The starting design is a 126-residue nanobody set against a YCII-related domain-containing protein from Bacteroidota, whose sequence here may be a single domain.

Target: MKQYLITGYDHTDEGALKRRMDVRPHHLDGVHELLANNNYVMGGSILDDAGKMIGSVMVLQFETEEELEAWKKGEIYITAGVWETVDVKPFRVAVSVAM

Starting design: EVQLVESGGGVVQPGGSLRLSCAASGFTFSDEDMYWYRQAAGIERELIASISSPGFTHYVDSVKGRFTISRDNSENTMYLQMNSLRAEDTGLYYCAKRRLTDTGNTITTARDPDVWGQGTLVTVSS

Modelled complex:
Amino acid sequence: MKQYLITGYDHTDEGALKRRMDVRPHHLDGVHELLANNNYVMGGSILDDAGKMIGSVMVLQFETEEELEAWKKGEIYITAGVWETVDVKPFRVAVSVAM
Amino acid sequence: EVQLVESGGGVVQPGGSLRLSCAASGFTFSDEDMYWYRQAAGIERELIASISSPGFTHYVDSVKGRFTISRDNSENTMYLQMNSLRAEDTGLYYCAKRRLTDTGNTITTARDPDVWGQGTLVTVSS
Repeated sequence: MKQYLITGYDHTDEGALKRRMDVRPHHLDGVHELLANNNYVMGGSILDDAGKMIGSVMVLQFETEEELEAWKKGEIYITAGVWETVDVKPFRVAVSVAM
Repeated sequence: EVQLVESGGGVVQPGGSLRLSCAASGFTFSDEDMYWYRQAAGIERELIASISSPGFTHYVDSVKGRFTISRDNSENTMYLQMNSLRAEDTGLYYCAKRRLTDTGNTITTARDPDVWGQGTLVTVSS
């Protein structure tokens, strides 16, 4: 499978955290689907110094670029405007641990 | 000219149903993600449902299971089927589109939609 590093940064307005939290259950449902299809390697929230969520990191894997593009079109943090910017880079996991 | 025009609002009893339509013109509708927002009195507009250009849907928890968003690209129209309506669903319903740019390496989304309809009023009265 090809692996991708996904880095999303939230908007910085006062409503940004609420937008994330309003749709986070849907986002996590999507993560469970990715896990079931062996498309999810790891991920989590980027935090500021006070522990507030301000972004996300995900390492995803897909057999095809078409699958990656389908994920982009269905990812609620993209479609609902939680992430202002999302960087997508080819990636290779070197070392990981079970959480 | 880019335009979105909502219709289908009205007065309905709790538990009733309505179907809203959003007619789009002035852009390639099939390429765009589309959104329904609602605004209750004295509150900012809130996103309630979205549908991506290929048809992936999202709903906020308060409407999930009761509302169904759909699109007909041949008619340049988006719909919102609203079932089991509640008093808290009363408000002005807007369709919208948001600019999203994907260069392959970077996706950028606007925080707010760039085009709005005029809104259609839904009143759920007990």

Every structure and outcome here comes from computational prediction, and no binding was measured. Residues are numbered sequentially along each chain, not by an antibody scheme.

The binder's CDR1 and CDR2 lie against target helices. Its Tyr35 and Ser52 hydrogen-bond to the backbone of target Thr79 and Lys73, respectively. Binder Pro54 and Phe56 cover the surface around target Lys73, framework Leu47 touches target Ala80, and binder His58 meets target Val23, His26 and Ile76.

CDR3 runs along a target strand, with binder Asn105, Ile107 and Thr109 pairing backbone to backbone with target Val88, Val86 and Glu84. Salt bridges join binder Asp102 to target Lys72 and binder Arg111 to target Asp13. Each step alters the baseline, the best binder so far.

## Step 1: Positions 33 and 102

Problem: Is aspartate 33 to asparagine, with aspartate 102 to glutamate, a predicted gain, loss or wash?

Solution: A gain, and both enter the baseline. In CDR1, neutral Asn33 settles against target Thr79, which aspartate only grazes. In CDR3, Glu102 keeps the salt bridge to target Lys72 and stays near the like-charged target Glu69. Binder Arg98 gains a hydrogen bond to the backbone of target Ala80, while binder Thr109 loses one to target Trp83. Neither substitution can be credited alone.

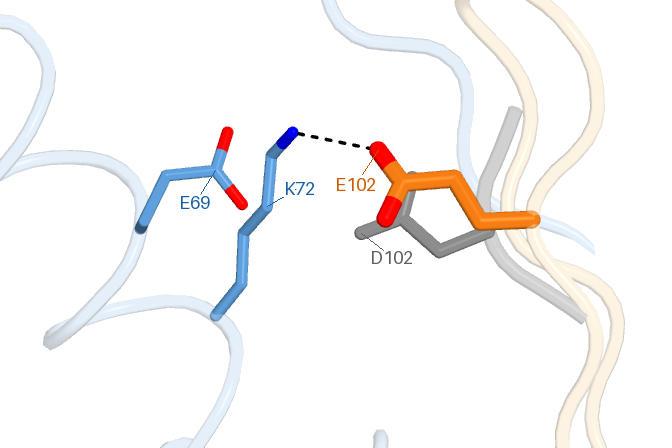
Aspartate 102 to glutamate, with the old side chain gray, the new one orange, and target Glu69 and Lys72 blue. In every panel, a dashed line is a polar contact in that particular model; the text goes by what most predictions agree on, which may be fewer bonds.

## Step 2: Positions 102 and 108

Problem: Do glutamate 102 to histidine and threonine 108 to tyrosine improve predicted binding?

Solution: No, it worsens, so the baseline stays. Binder Tyr108 rests on target Thr85, but binder His102 gives up the salt bridge to target Lys72, and binder Ile107 loses contact with target Ile78. These losses plausibly outweigh the new contact.

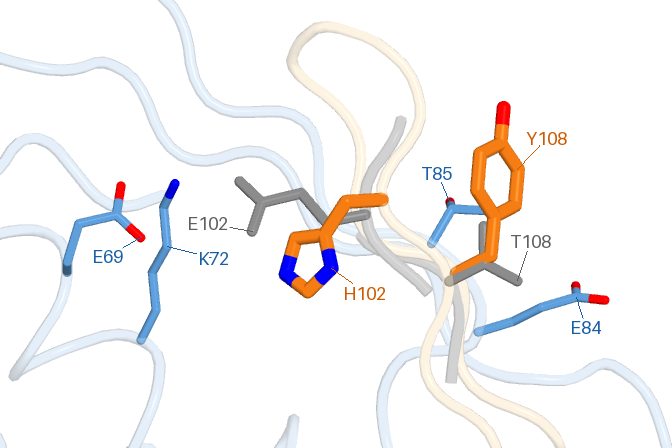
Threonine 108 to tyrosine and glutamate 102 to histidine, with target Glu69, Lys72, Glu84 and Thr85.

## Step 3: Position 33

Problem: Is asparagine 33 to phenylalanine predicted to outperform the baseline?

Solution: No, it underperforms badly and is dropped. Binder Asn33 lies against target Thr79, whereas the variant has no reliable placement. A bulky ring may not fit there.

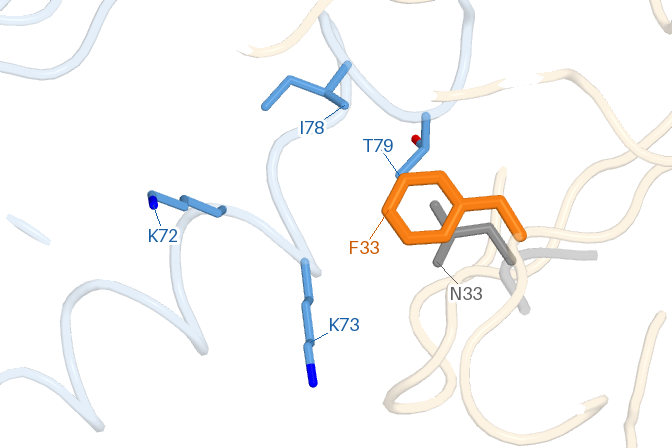
Asparagine 33 to phenylalanine, with target Lys72, Lys73, Ile78 and Thr79.

## Step 4: Positions 98 and 111

Problem: Might arginine 98 to phenylalanine, with arginine 111 to asparagine, be expected to weaken binding?

Solution: Yes, far poorer binding is expected, and both arginines stay. Binder Arg98 hydrogen-bonds to the backbone of target Thr79 and Ala80. Binder Arg111 touches target His11 and Arg19 and pairs with the charge of target Asp13. Neither replacement offers that long, positive side chain, but the variant's position is too uncertain to apportion blame.

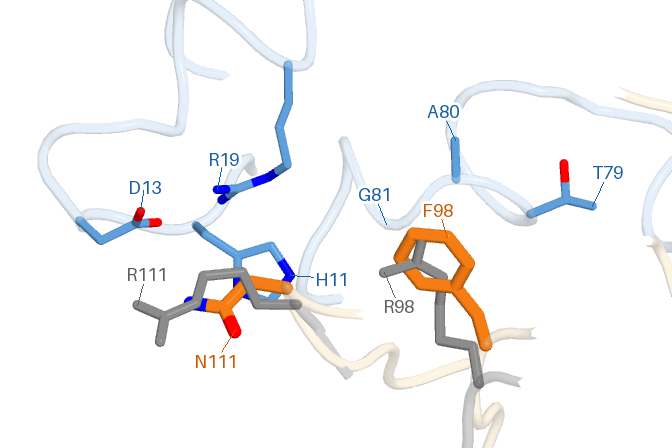
Arginine 111 to asparagine and arginine 98 to phenylalanine, with target His11, Asp13, Arg19, Thr79 and Ala80.

## Step 5: Positions 33 and 53

Problem: Is asparagine 33 to tyrosine, with serine 53 to alanine, a computed gain, loss or wash?

Solution: A loss, so neither is kept. Binder Ser53 only brushes target Lys73, and the variant's contacts cannot be trusted. A second setback with a ring at position 33 fits crowding near target Thr79, though the alanine may contribute.

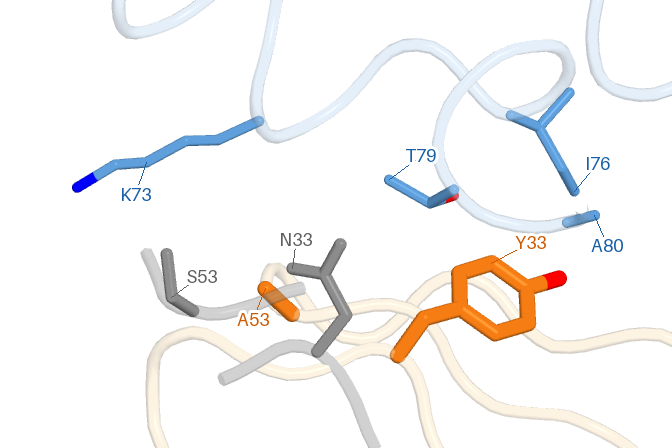
Asparagine 33 to tyrosine and serine 53 to alanine, with target Lys73, Ile76, Thr79 and Ala80.

## Step 6: Positions 59 and 100

Problem: Do tyrosine 59 to serine and leucine 100 to threonine strengthen modelled binding?

Solution: No, it stays about the same, and the baseline is unchanged. The backbone of binder Tyr59 hydrogen-bonds to target His26, and binder Leu100 skims target Ile78. Neither replacement holds a lasting contact, which suggests these interactions are peripheral.

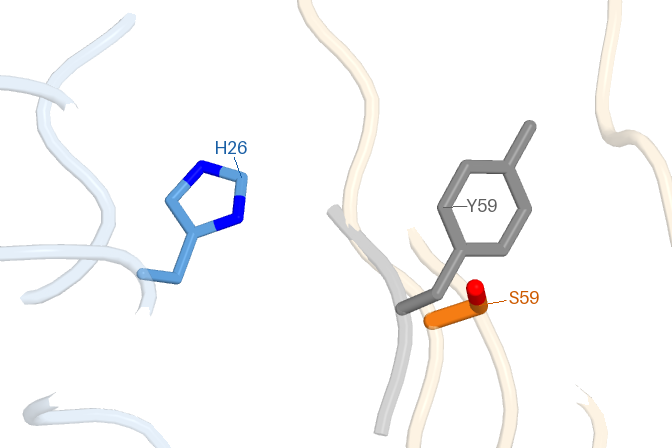
Tyrosine 59 to serine, with target His26.

## Step 7: Positions 54 and 108

Problem: Is proline 54 to tyrosine, with threonine 108 to arginine, predicted to outperform the baseline?

Solution: Yes, and both are carried forward. In CDR2, Tyr54 keeps proline's contact with target Lys73 and also reaches target Ala70. In CDR3, Arg108 lies against target Thr85, which threonine hardly reaches. Binder Phe56 also picks up target Ala70, and binder Thr109 gains a hydrogen bond to the backbone of target Ile78. The larger side chains probably cover more surface, though their separate effects are unknown.

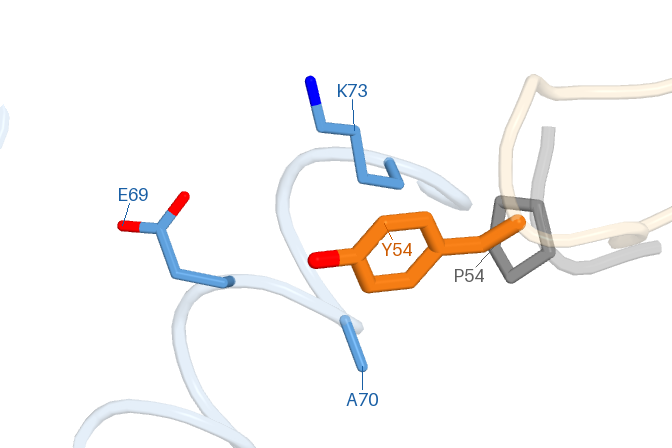
Proline 54 to tyrosine, with target Glu69, Ala70 and Lys73.

## Step 8: Positions 35 and 52

Problem: Might tyrosine 35 to phenylalanine, with serine 52 to phenylalanine, be expected to weaken binding?

Solution: Yes, much weaker binding is expected, and the pair is discarded. Both remove hydroxyls from residues that hydrogen-bond to the target backbone, at Thr79 and Lys73 respectively. A ring at position 52 may also clash, but with no dependable model of the complex, either cause is an inference.

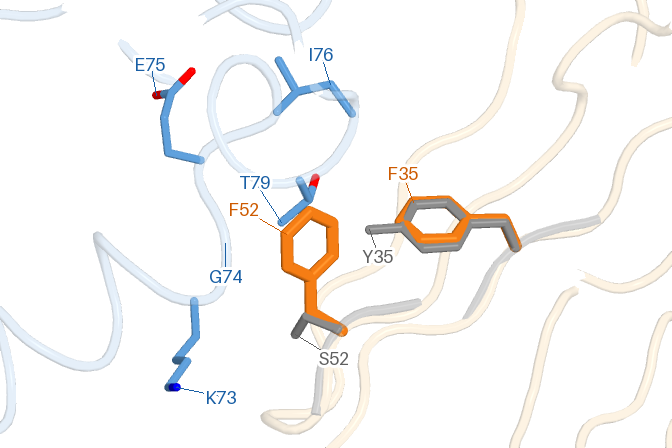
Serine 52 to phenylalanine and tyrosine 35 to phenylalanine, laid onto the baseline's pose, with target Lys73, Gly74, Ile76 and Thr79.

## Step 9: Positions 52 and 58

Problem: Is serine 52 to alanine, with histidine 58 to arginine, a predicted gain, loss or wash?

Solution: A large loss, and the baseline holds. Alanine cannot make serine's hydrogen bond to the backbone of target Lys73, and a long, charged arginine may suit histidine's place against target His26 and Ile76 poorly. The variant docks unconvincingly, leaving both explanations open.

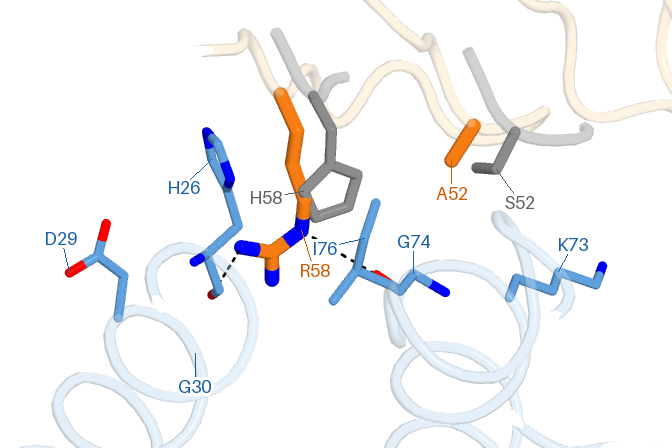
Histidine 58 to arginine and serine 52 to alanine, with target His26, Asp29, Lys73 and Ile76.

## Step 10: Positions 98 and 107

Problem: Do arginine 98 to methionine and isoleucine 107 to leucine improve predicted binding?

Solution: No, it falls sharply, and neither is kept. Methionine's side chain cannot donate arginine's hydrogen bond to the backbone of target Thr79. Leucine reshapes a side chain nestled among target Lys72, Ile78 and Val86. Either could matter, and the variant's own contacts are uncertain.

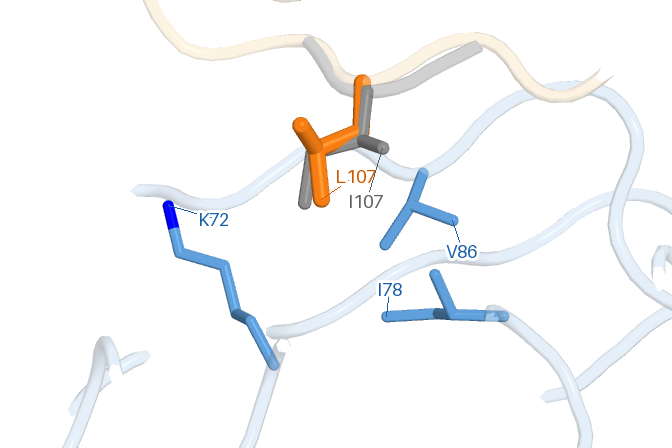
Isoleucine 107 to leucine, with target Lys72, Ile78 and Val86.

## Step 11: Positions 35 and 53

Problem: Is tyrosine 35 to serine, with serine 53 to glutamate, predicted to outperform the baseline?

Solution: No, it underperforms and is set aside. Binder Glu53 turns a glancing contact with target Lys73 into a salt bridge, and binder Arg98 reaches target Gly81. However, binder Ser35 loses tyrosine's packing and hydrogen bond at target Thr79, and binder Arg111 loses its bridge to target Asp13. The new charge pair apparently cannot compensate.

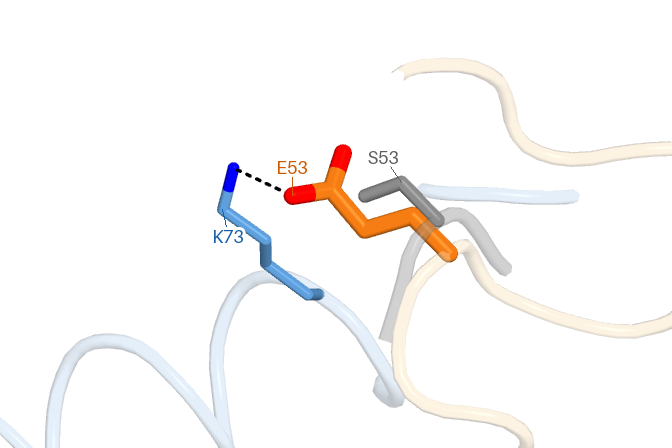
Serine 53 to glutamate, with target Lys73.

## Step 12: Position 107

Problem: Might isoleucine 107 to leucine alone be expected to weaken binding?

Solution: Yes, poorer binding is expected, so isoleucine stays. Binder Leu107 still touches target Lys72 and pairs with the backbone of target Val86, but no longer fits snugly against target Ile78 and Val86. Binder Thr109 also loses its hold on target Ile78 and Gly81. The two side chains are isomers, so the position of the branch seems to matter. The larger loss in step 10 suggests that binder Arg98 matters too.

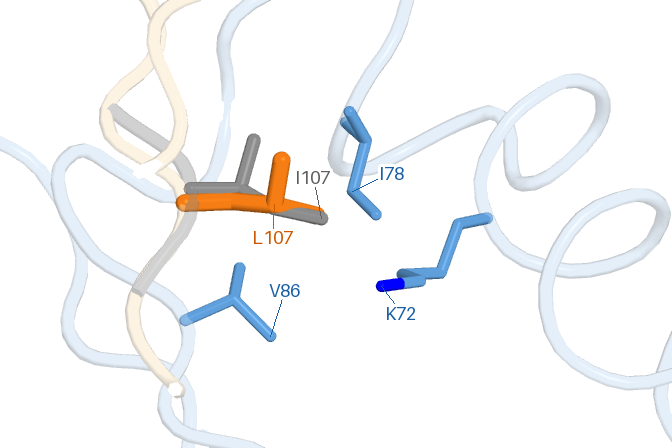
Isoleucine 107 to leucine, with target Lys72, Ile78 and Val86.

## Step 13: Position 109

Problem: Is threonine 109 to histidine a computed gain, loss or wash?

Solution: A large loss, so threonine remains. Binder Thr109 sits against target Gly81 and hydrogen-bonds to the backbone of target Ile78, while its own backbone bonds to target His11 and Glu84. The variant cannot be placed with confidence, perhaps because a ring overfills this close network.

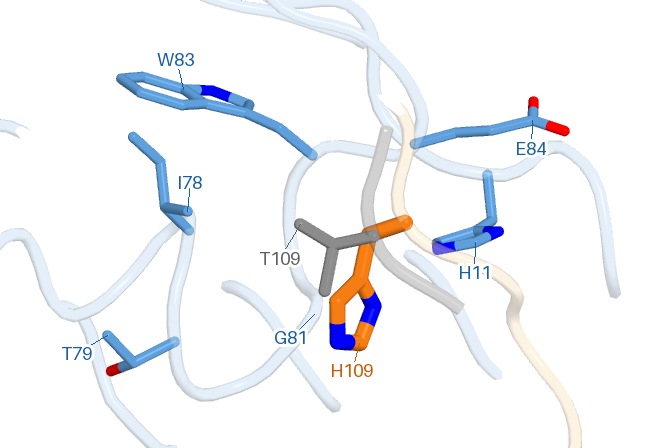
Threonine 109 to histidine, with target His11, Ile78, Gly81 and Glu84.

## Step 14: Position 53

Problem: Does serine 53 to glycine strengthen modelled binding?

Solution: No, it becomes far weaker, and serine stays. Serine's faint contact with target Lys73 disappears, which hardly explains so large a drop. Binder Ser52 also loses its bond to target Lys73, and target Gly81 trades binder Thr109 for binder Arg98. Glycine's flexibility may loosen CDR2, so a residue with little direct contact could matter by positioning its neighbor.

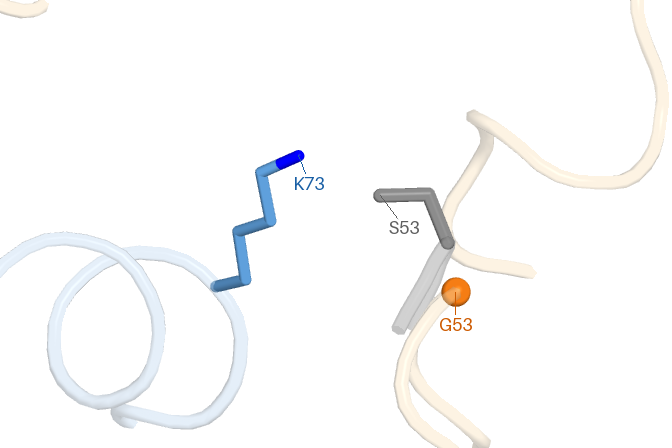
Serine 53 to glycine, with target Lys73.

## Step 15: Position 56

Problem: Is phenylalanine 56 to arginine predicted to outperform the baseline?

Solution: No, it underperforms and is dropped. Binder Arg56 still touches target Gly74 and forms a salt bridge with target Glu33, but it leaves target Ala70, and binder Ser52 loses its bond to target Lys73. A flat ring probably seats CDR2 better on this helical surface.

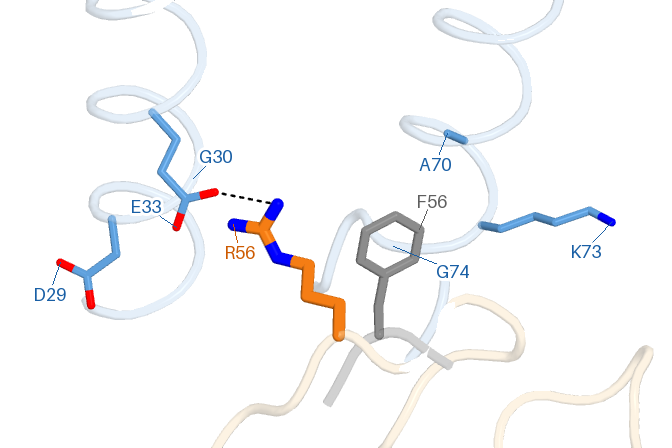
Phenylalanine 56 to arginine, with target Glu33, Ala70, Lys73 and Gly74.

## Step 16: Position 58

Problem: Might histidine 58 to phenylalanine be expected to weaken binding?

Solution: No, far better binding is predicted, and Phe58 joins the baseline. It keeps histidine's contacts with target His26 and Ile76 and adds target Val23, which the preceding baseline does not reach. A nonpolar ring likely suits valine and isoleucine better, and costs less to remove from water than histidine or the arginine of step 9.

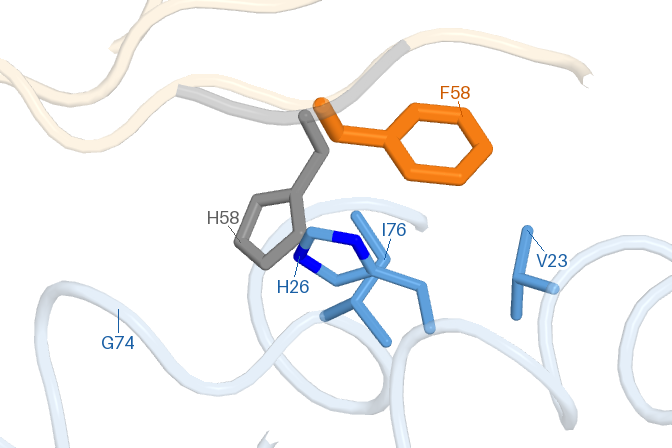
Histidine 58 to phenylalanine, with target Val23, His26, Gly74 and Ile76.

## Step 17: Position 52

Problem: Is serine 52 to threonine a predicted gain, loss or wash?

Solution: A loss, so serine is retained. Binder Thr52 has a hydroxyl, yet loses the hydrogen bond to the backbone of target Lys73 and only grazes that residue and target Thr79. The extra methyl may turn the hydroxyl out of line.

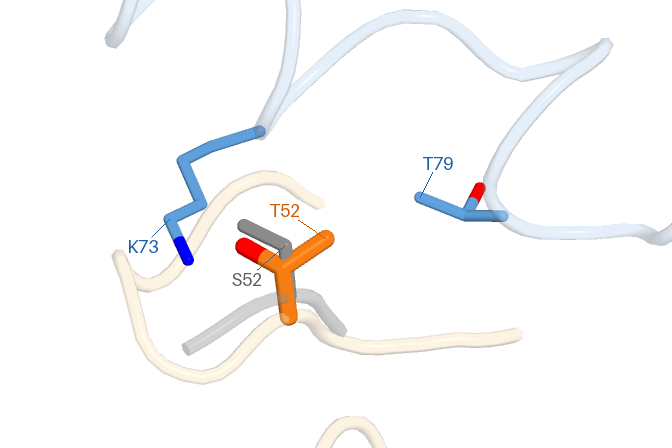
Serine 52 to threonine, with target Lys73 and Thr79.

## What the target wants

The best design is the baseline from step 16, predicted to bind far better than the start and with a confidently modelled interface. It carries aspartate 33 to asparagine, proline 54 to tyrosine, histidine 58 to phenylalanine, aspartate 102 to glutamate and threonine 108 to arginine.

Final design: EVQLVESGGGVVQPGGSLRLSCAASGFTFSDENMYWYRQAAGIERELIASISSYGFTFYVDSVKGRFTISRDNSENTMYLQMNSLRAEDTGLYYCAKRRLTETGNTIRTARDPDVWGQGTLVTVSS

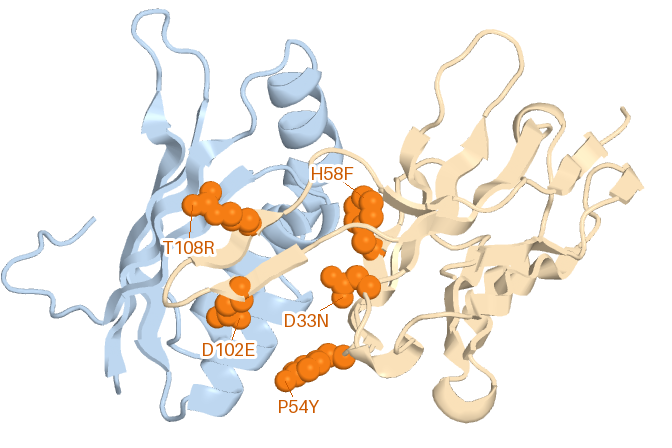
The final complex, with the target pale blue, the binder pale orange and side chains that differ from the start as orange spheres.

Against the target's helices, the predictions favor aromatic binder residues: Phe58 at target Val23, His26 and Ile76, and Phe56 over target Ala70 and Gly74. They also favor hydrogen-bond donors that reach the target's backbone, namely a small Ser52 and, judging from paired substitutions, Tyr35 and Arg98.

Along the target's strand, they favor CDR3 backbone pairing supported by the beta-branched Ile107 and Thr109. An acid at binder position 102 and the binder's Arg111 complement target Lys72 and Asp13, although neither is tested alone. Binder Asn33, Tyr54 and Arg108 likewise arrive only as members of favorable pairs.

The predictions disfavor rings at binder positions 33 and 109, glycine at 53, and even modest reshaping at 52 or 107. They also weigh against trading aromatic packing and hydrogen bonds to the target's backbone for a new salt bridge.